Student: What is the target, and where does the binder sit?

Target: MGAFDRLVLFSEVRGTVLKHGAPVAGAELIQKVVWSDNENEIAPQRAVTDEKGAFRFQPITRAAWFLRLIPAQPIMLQKIVIRYEGVEYTAWRHSKNSYDADTELDGRPIRLVCELTSQPDYDGKHYGICRAEVD

Starting nanobody: QVQLVESGGGLVQAEGSLRLSCLVSGDVSGFAYMGWYRQAPGKQREFVARITYFDKKKYADSVRGRFTISKDNSKKTLYLQMGSLQPEDTAVYYCRLLDWDDYWGQGTQVTVSS

In silico complex, binder last:
Amino acid sequence: MGAFDRLVLFSEVRGTVLKHGAPVAGAELIQKVVWSDNENEIAPQRAVTDEKGAFRFQPITRAAWFLRLIPAQPIMLQKIVIRYEGVEYTAWRHSKNSYDADTELDGRPIRLVCELTSQPDYDGKHYGICRAEVD
Amino acid sequence: QVQLVESGGGLVQAEGSLRLSCLVSGDVSGFAYMGWYRQAPGKQREFVARITYFDKKKYADSVRGRFTISKDNSKKTLYLQMGSLQPEDTAVYYCRLLDWDDYWGQGTQVTVSS
Repeated sequence: MGAFDRLVLFSEVRGTVLKHGAPVAGAELIQKVVWSDNENEIAPQRAVTDEKGAFRFQPITRAAWFLRLIPAQPIMLQKIVIRYEGVEYTAWRHSKNSYDADTELDGRPIRLVCELTSQPDYDGKHYGICRAEVD
Repeated sequence: QVQLVESGGGLVQAEGSLRLSCLVSGDVSGFAYMGWYRQAPGKQREFVARITYFDKKKYADSVRGRFTISKDNSKKTLYLQMGSLQPEDTAVYYCRLLDWDDYWGQGTQVTVSS
């Protein structure tokens, strides 16, 4: 990605929330990113699962108009939580070190399956109850 | 569990100096944004200073030139050196760590007498 492209702080995320393998409608998801050398806070994004348990977050991006204001080594601390029936689950925790899209999963789109009965663990470089789908 | 413990506050006369410390413990990424905020009685909490992972510093206009933020990664400690203190600097000072979550300390009181 060149200087005229947008900086991707958090790539697009699509996923499904399940409980005992069944879709969970009405679960709230909260997405955050901390851009470590940027002084401005980034507002959390929210989504709610549909009747198929599906959710989506659009990419979080910023324009690269002033290169001097862009950190030389990007660090974006990414987190998604799921809230359902008074319980909070860590869905995704990851440190993105590139401004390019889809580098969290080494070029693959972020497509998650989040089983609420799972214990959180690492799936490669990301942590939480969600596993990345393989194409 | 992440904890932030502020220290170094107290009573000081105008034009005096204080050094605040914030000790960070627990499981953090190591790439955190860290800062100091303050809240005077009856006012909203306001930004004072922050330091990024790459040691880039920013200050509120009201403290620029008088306060210096710094950190010591080996000690997991954030500092605020406060000089030329004025009664308007009287507030509870809070340490903030913005990591995967947003953490705040309990605060330390700074009182500047005229």

Tutor: It is a DUF6795 domain-containing protein from Pseudomonadota, possibly just one domain of it. The nanobody starts against an acidic loop bearing Asp37 and Glu39, the hydrophobic Val34, Ile75 and Leu77, and the basic Lys32, Lys79 and Arg93. Numbering runs sequentially along each chain, not by an antibody scheme. All structures and binding effects here are computed, not measured.

Student: The binder's Leu98, in CDR3, packs against target Val34. What's the verdict on leucine 98 to arginine?

Tutor: Favourable: predicted binding improves greatly, and this becomes the working design. Arg98 keeps the Val34 contact, while binder Arg50 gains a salt bridge to target Asp37 and a hydrogen bond to the backbone of Ser36. Arginine probably suits a position between a hydrophobic side chain and an acidic loop.

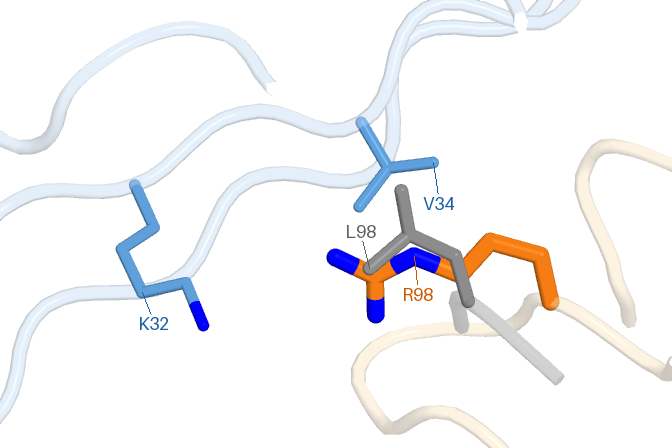
Leucine 98 to arginine, with the old side chain gray, the new one orange, and target Lys32 and Val34 blue. In every panel, a dashed line is a polar contact in that particular model; only those that persist from model to model count as bonds in the text.

Student: With arginine 50 to glutamate, replacing that CDR2 link to target Ser36 and Asp37, does the binder become less sticky?

Tutor: Yes, far less sticky in the prediction, with no reliable pose. A negative charge facing an acidic loop is probably repelled.

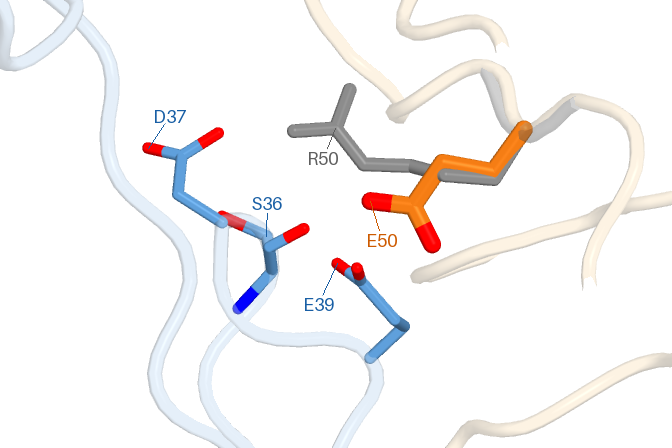
Arginine 50 to glutamate, laid onto the earlier pose, with target Ser36, Asp37 and Glu39.

Student: Binder Phe31 grazes target Ile75 and Leu77, and binder Arg96 grazes Glu39. Is binding better with phenylalanine 31 to valine plus arginine 96 to isoleucine?

Tutor: No, it is predicted to be much worse, and the placement is uncertain. Losing aromatic bulk or positive charge could matter, but this mutant cannot separate them.

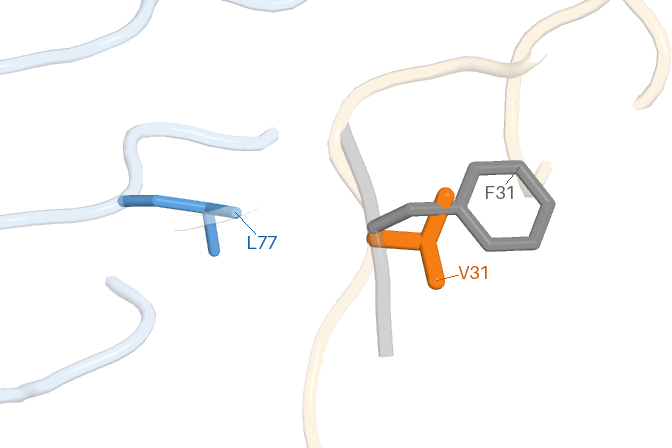
Phenylalanine 31 to valine, with target Leu77.

Student: Ser29, in the binder's CDR1, now has no lasting target contact. Does serine 29 to threonine make the binder less effective?

Tutor: No, it is expected to be about equally effective, so serine stays. Threonine makes no lasting contact either, which probably explains the tolerance.

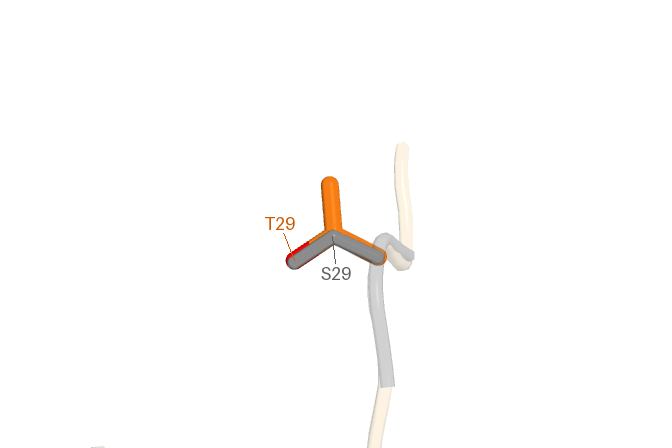
Serine 29 to threonine, with no target residue close enough to draw.

Student: Binder Ala32, also in CDR1, rests against target Ser36 and Leu77. Is the alanine 32 to leucine mutant worse than the working design?

Tutor: Yes, predicted binding is far worse, with no dependable arrangement. The space that fits alanine's methyl group may be too tight for leucine.

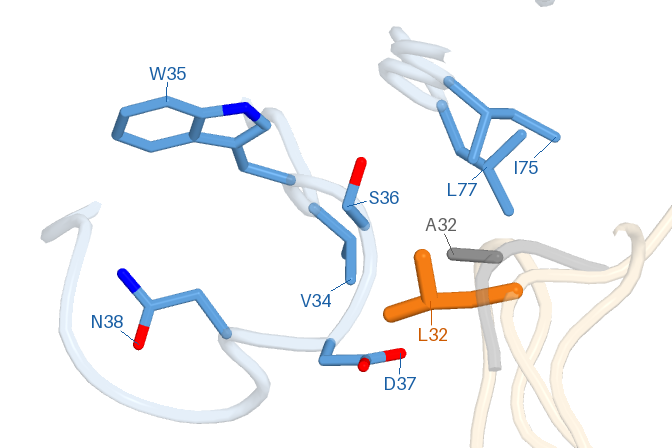
Alanine 32 to leucine, with target residues including Val34, Ser36, Ile75 and Leu77.

Student: Asp99, in the binder's CDR3, only brushes target Val34 and Leu77. What's the verdict on aspartate 99 to proline?

Tutor: Unfavourable, with much weaker predicted binding and no clear pose. Such light contacts don't explain it, though proline's rigid backbone might distort CDR3.

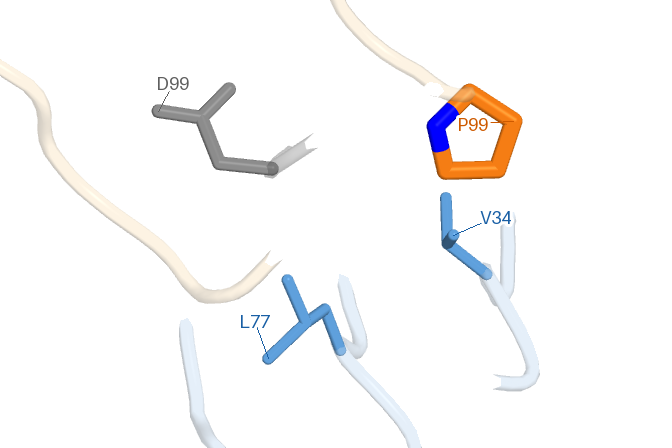
Aspartate 99 to proline, laid onto the earlier pose, with target Val34 and Leu77.

Student: Binder Arg50 holds target Ser36 and Asp37, while binder Tyr53 skims Ile75. Do arginine 50 to tyrosine and tyrosine 53 to phenylalanine together make it less sticky?

Tutor: Yes, the modelled binder is far less sticky and has no convincing placement. The lost salt bridge is a plausible cause, although either substitution could contribute.

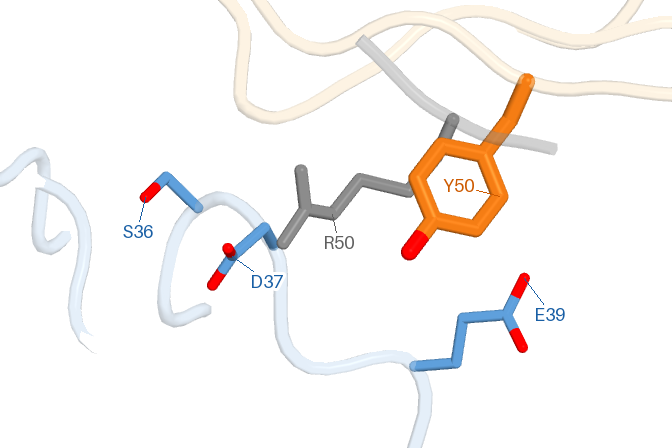
Arginine 50 to tyrosine, with target Ser36, Asp37 and Glu39.

Student: Does it bind better with arginine 50 to phenylalanine alone, replacing the same bonds to target Ser36 and Asp37?

Tutor: No, much worse by prediction. The pose shifts: Phe50 lies against target Glu39, binder Asp27 pairs with target Arg93, and binder Ala32 loses its packing. Since an uncharged ring fares badly too, arginine's charge and hydrogen bonding probably matter here.

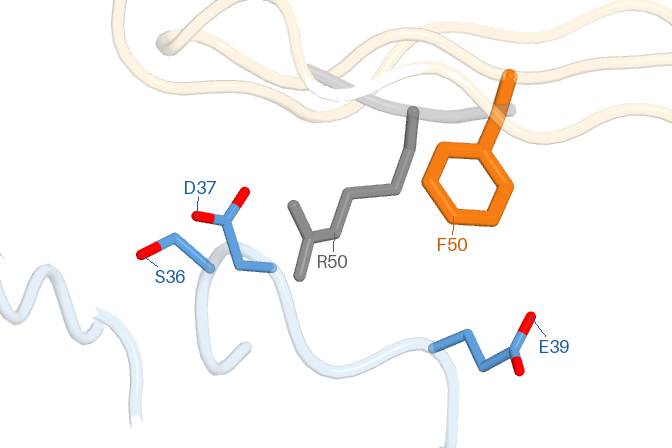
Arginine 50 to phenylalanine, with target Ser36, Asp37 and Glu39.

Student: Binder Lys58, in CDR2, forms a salt bridge with target Glu39, and binder Phe31 lightly touches Ile75 and Leu77. Do phenylalanine 31 to threonine and lysine 58 to arginine make it less effective?

Tutor: Yes, far less effective in the prediction, without a trustworthy pose. Both mutants lacking Phe31 fare badly, hinting that its ring matters, but each carries another substitution.

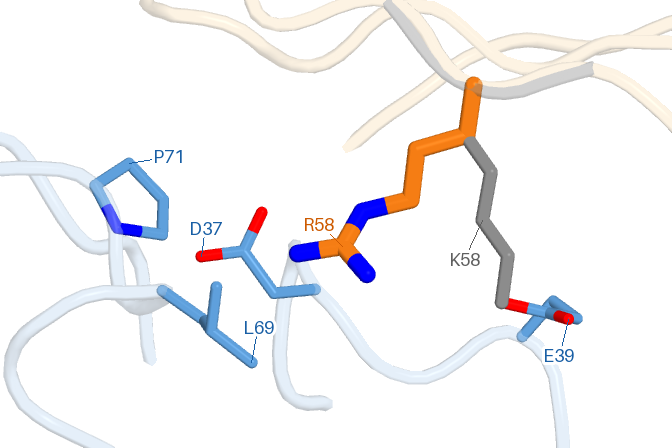
Lysine 58 to arginine, laid onto the earlier pose, with target Asp37, Glu39, Leu69 and Pro71.

Student: Tyr33, in the binder's CDR1, packs against target Ser36 and Glu39. Is the tyrosine 33 to serine mutant worse than the working design?

Tutor: No, it is predicted to bind better, and becomes the working design. Ser33 just grazes Ser36, and binder Arg50 loses its backbone hydrogen bond, but binder Arg98 gains hydrogen bonds to the backbone of target Trp35 and Asn38. Removing the ring may give Arg98 room to reach the loop.

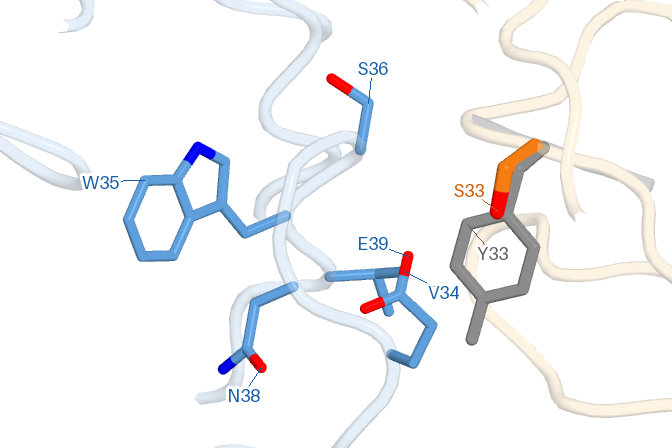
Tyrosine 33 to serine, with target Val34, Trp35, Ser36, Asn38 and Glu39.

Student: Binder Ala32 now touches target Ser36, Ile75 and Leu77, and binder Arg50 pairs with Asp37 and Glu39. What's the verdict on alanine 32 to histidine with arginine 50 to asparagine?

Tutor: Unfavourable: predicted binding falls sharply and the pose is unresolved. Crowding at 32 and lost charge at 50 both fit earlier mutants, so neither can be singled out.

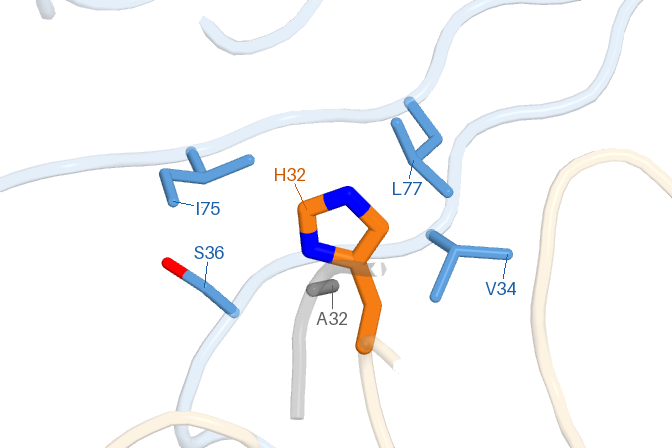
Alanine 32 to histidine, with target Val34, Ser36, Ile75 and Leu77.

Student: Lys56, in the binder's CDR2, forms a salt bridge with target Asp37 and packs against Ile70 and Ala72. With lysine 56 to asparagine, is it less sticky?

Tutor: No, it is predicted to be stickier, and this is carried forward. Asn56 only brushes target Ala72 and Gln73. Target Glu39 loses its salt bridge with binder Lys58 and gains one with binder Arg98. That rearrangement may outweigh the lost Asp37 pairing, so counting opposite charges can mislead.

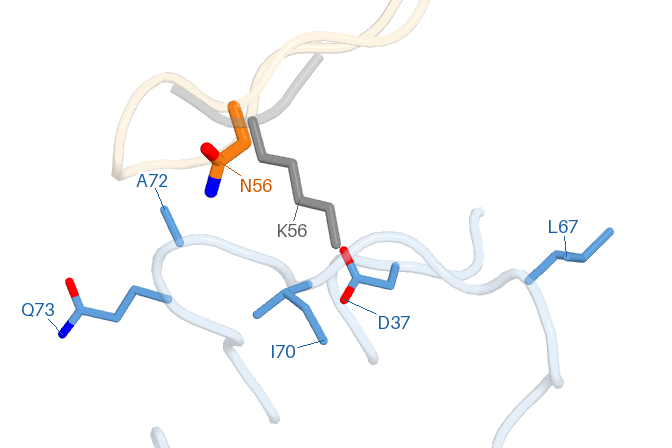
Lysine 56 to asparagine, with target residues including Asp37, Ile70, Ala72 and Gln73.

Student: Phe54, also in the binder's CDR2, lies against target Gln73 and Ile75. Is binding better with phenylalanine 54 to valine?

Tutor: No, predicted binding is about the same, so the working design stands. Val54 keeps only Gln73, while binder Trp100 picks up target His94. The ring appears dispensable.

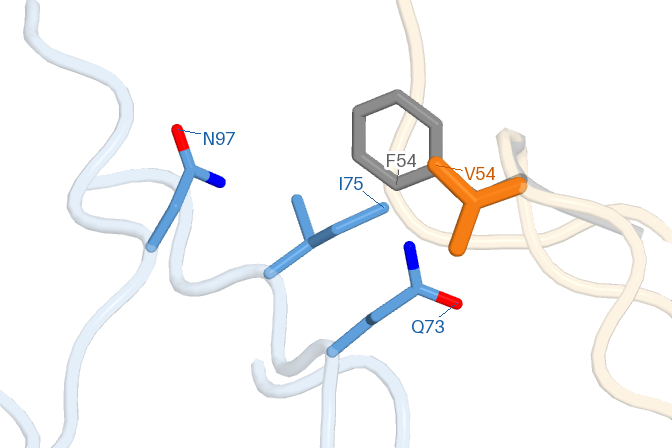
Phenylalanine 54 to valine, with target Gln73, Ile75 and Asn97.

Student: Gly30, in the binder's CDR1, has no steady contact, and binder Phe54 still meets target Gln73 and Ile75. Does glycine 30 to valine with phenylalanine 54 to valine make it less effective?

Tutor: No, it is predicted to be more effective, and both substitutions are kept. Val30 grazes target Leu77, and Val54 packs against both Gln73 and Ile75. Since Val54 alone is neutral, the gain probably comes from Val30 or the combination, perhaps through a stiffer CDR1.

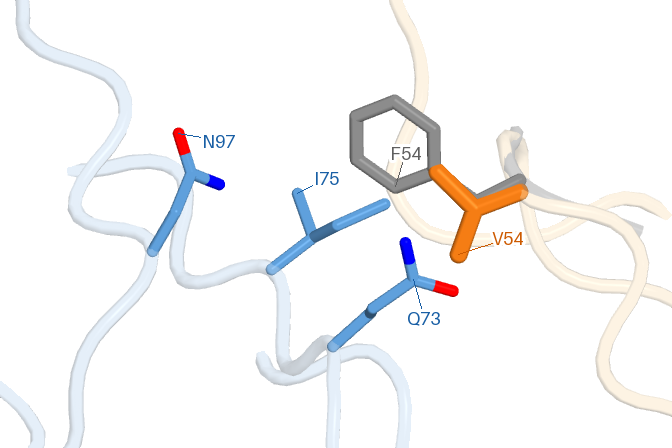
Phenylalanine 54 to valine in the double mutant, with target Gln73, Ile75 and Asn97.

Student: Binder Arg98 packs against target Val34, hydrogen-bonds to the backbone of Trp35 and Asn38, and pairs with Glu39. Is the arginine 98 to lysine mutant worse than the working design?

Tutor: Yes, far worse in the prediction. Lys98 keeps Val34 and the Asn38 bond but loses Trp35 and Glu39, and binder Ser33 loses a hydrogen bond to Glu39 too. Charge alone seems insufficient: arginine's broad guanidinium group can reach more partners at once than lysine's amine.

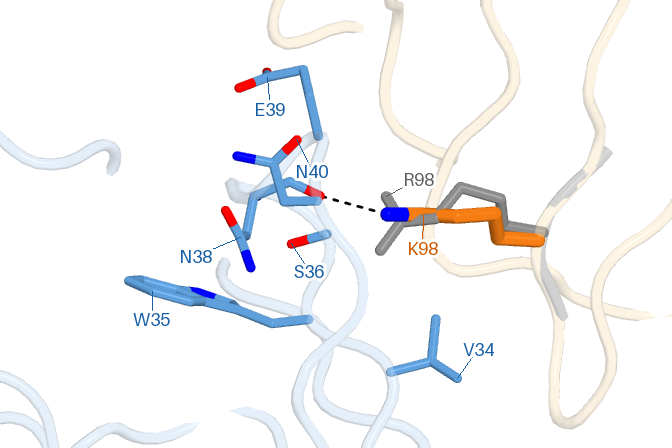
Arginine 98 to lysine, with target residues including Val34, Trp35, Asn38 and Glu39.

Student: Which design is best overall?

Tutor: The one carrying Val30, Ser33, Val54, Asn56 and Arg98. It has a confidently modelled interface and is predicted to bind far better than the start.

Final nanobody: QVQLVESGGGLVQAEGSLRLSCLVSGDVSVFASMGWYRQAPGKQREFVARITYVDNKKYADSVRGRFTISKDNSKKTLYLQMGSLQPEDTAVYYCRLRDWDDYWGQGTQVTVSS

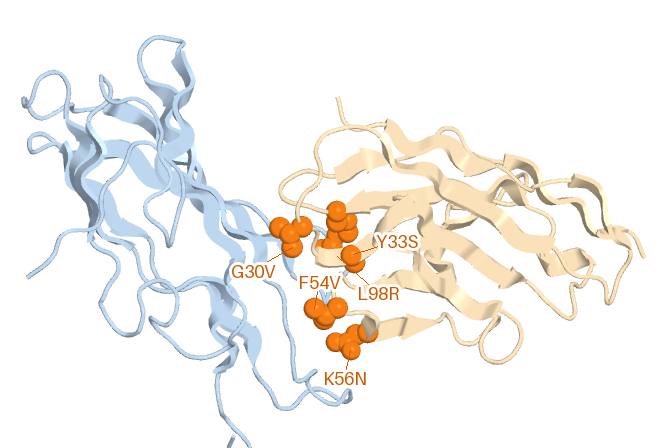
The final complex, with the target pale blue, the binder pale orange, and side chains that differ from the start as orange spheres.

Student: So what does this target want from a binder?

Tutor: The predictions favour arginines at binder positions 50 and 98 facing the target's acidic loop. Arg50 pairs with Asp37 and Glu39, while Arg98 covers Val34, bonds to the backbone and also pairs with Glu39. Nearby they favour small residues: alanine at 32, against target Ser36 and Leu77, and serine at 33, hydrogen-bonding to Glu39. Neutral asparagine is preferred over lysine at 56, and valine suffices against target Gln73 and Ile75 at 54, paired with valine at 30.

Binder Trp100 packs against target Leu77, Gln78, Lys79 and Arg93, and binder Asp101 pairs with Lys79, though no mutant tests either. Binder Arg96, which bonds to the Glu39 backbone, and Phe31 are changed only in double mutants, so keeping them is a precaution. The predictions argue against acidic or aromatic residues at 50, lysine at 98, bulk at 32 and proline at 99.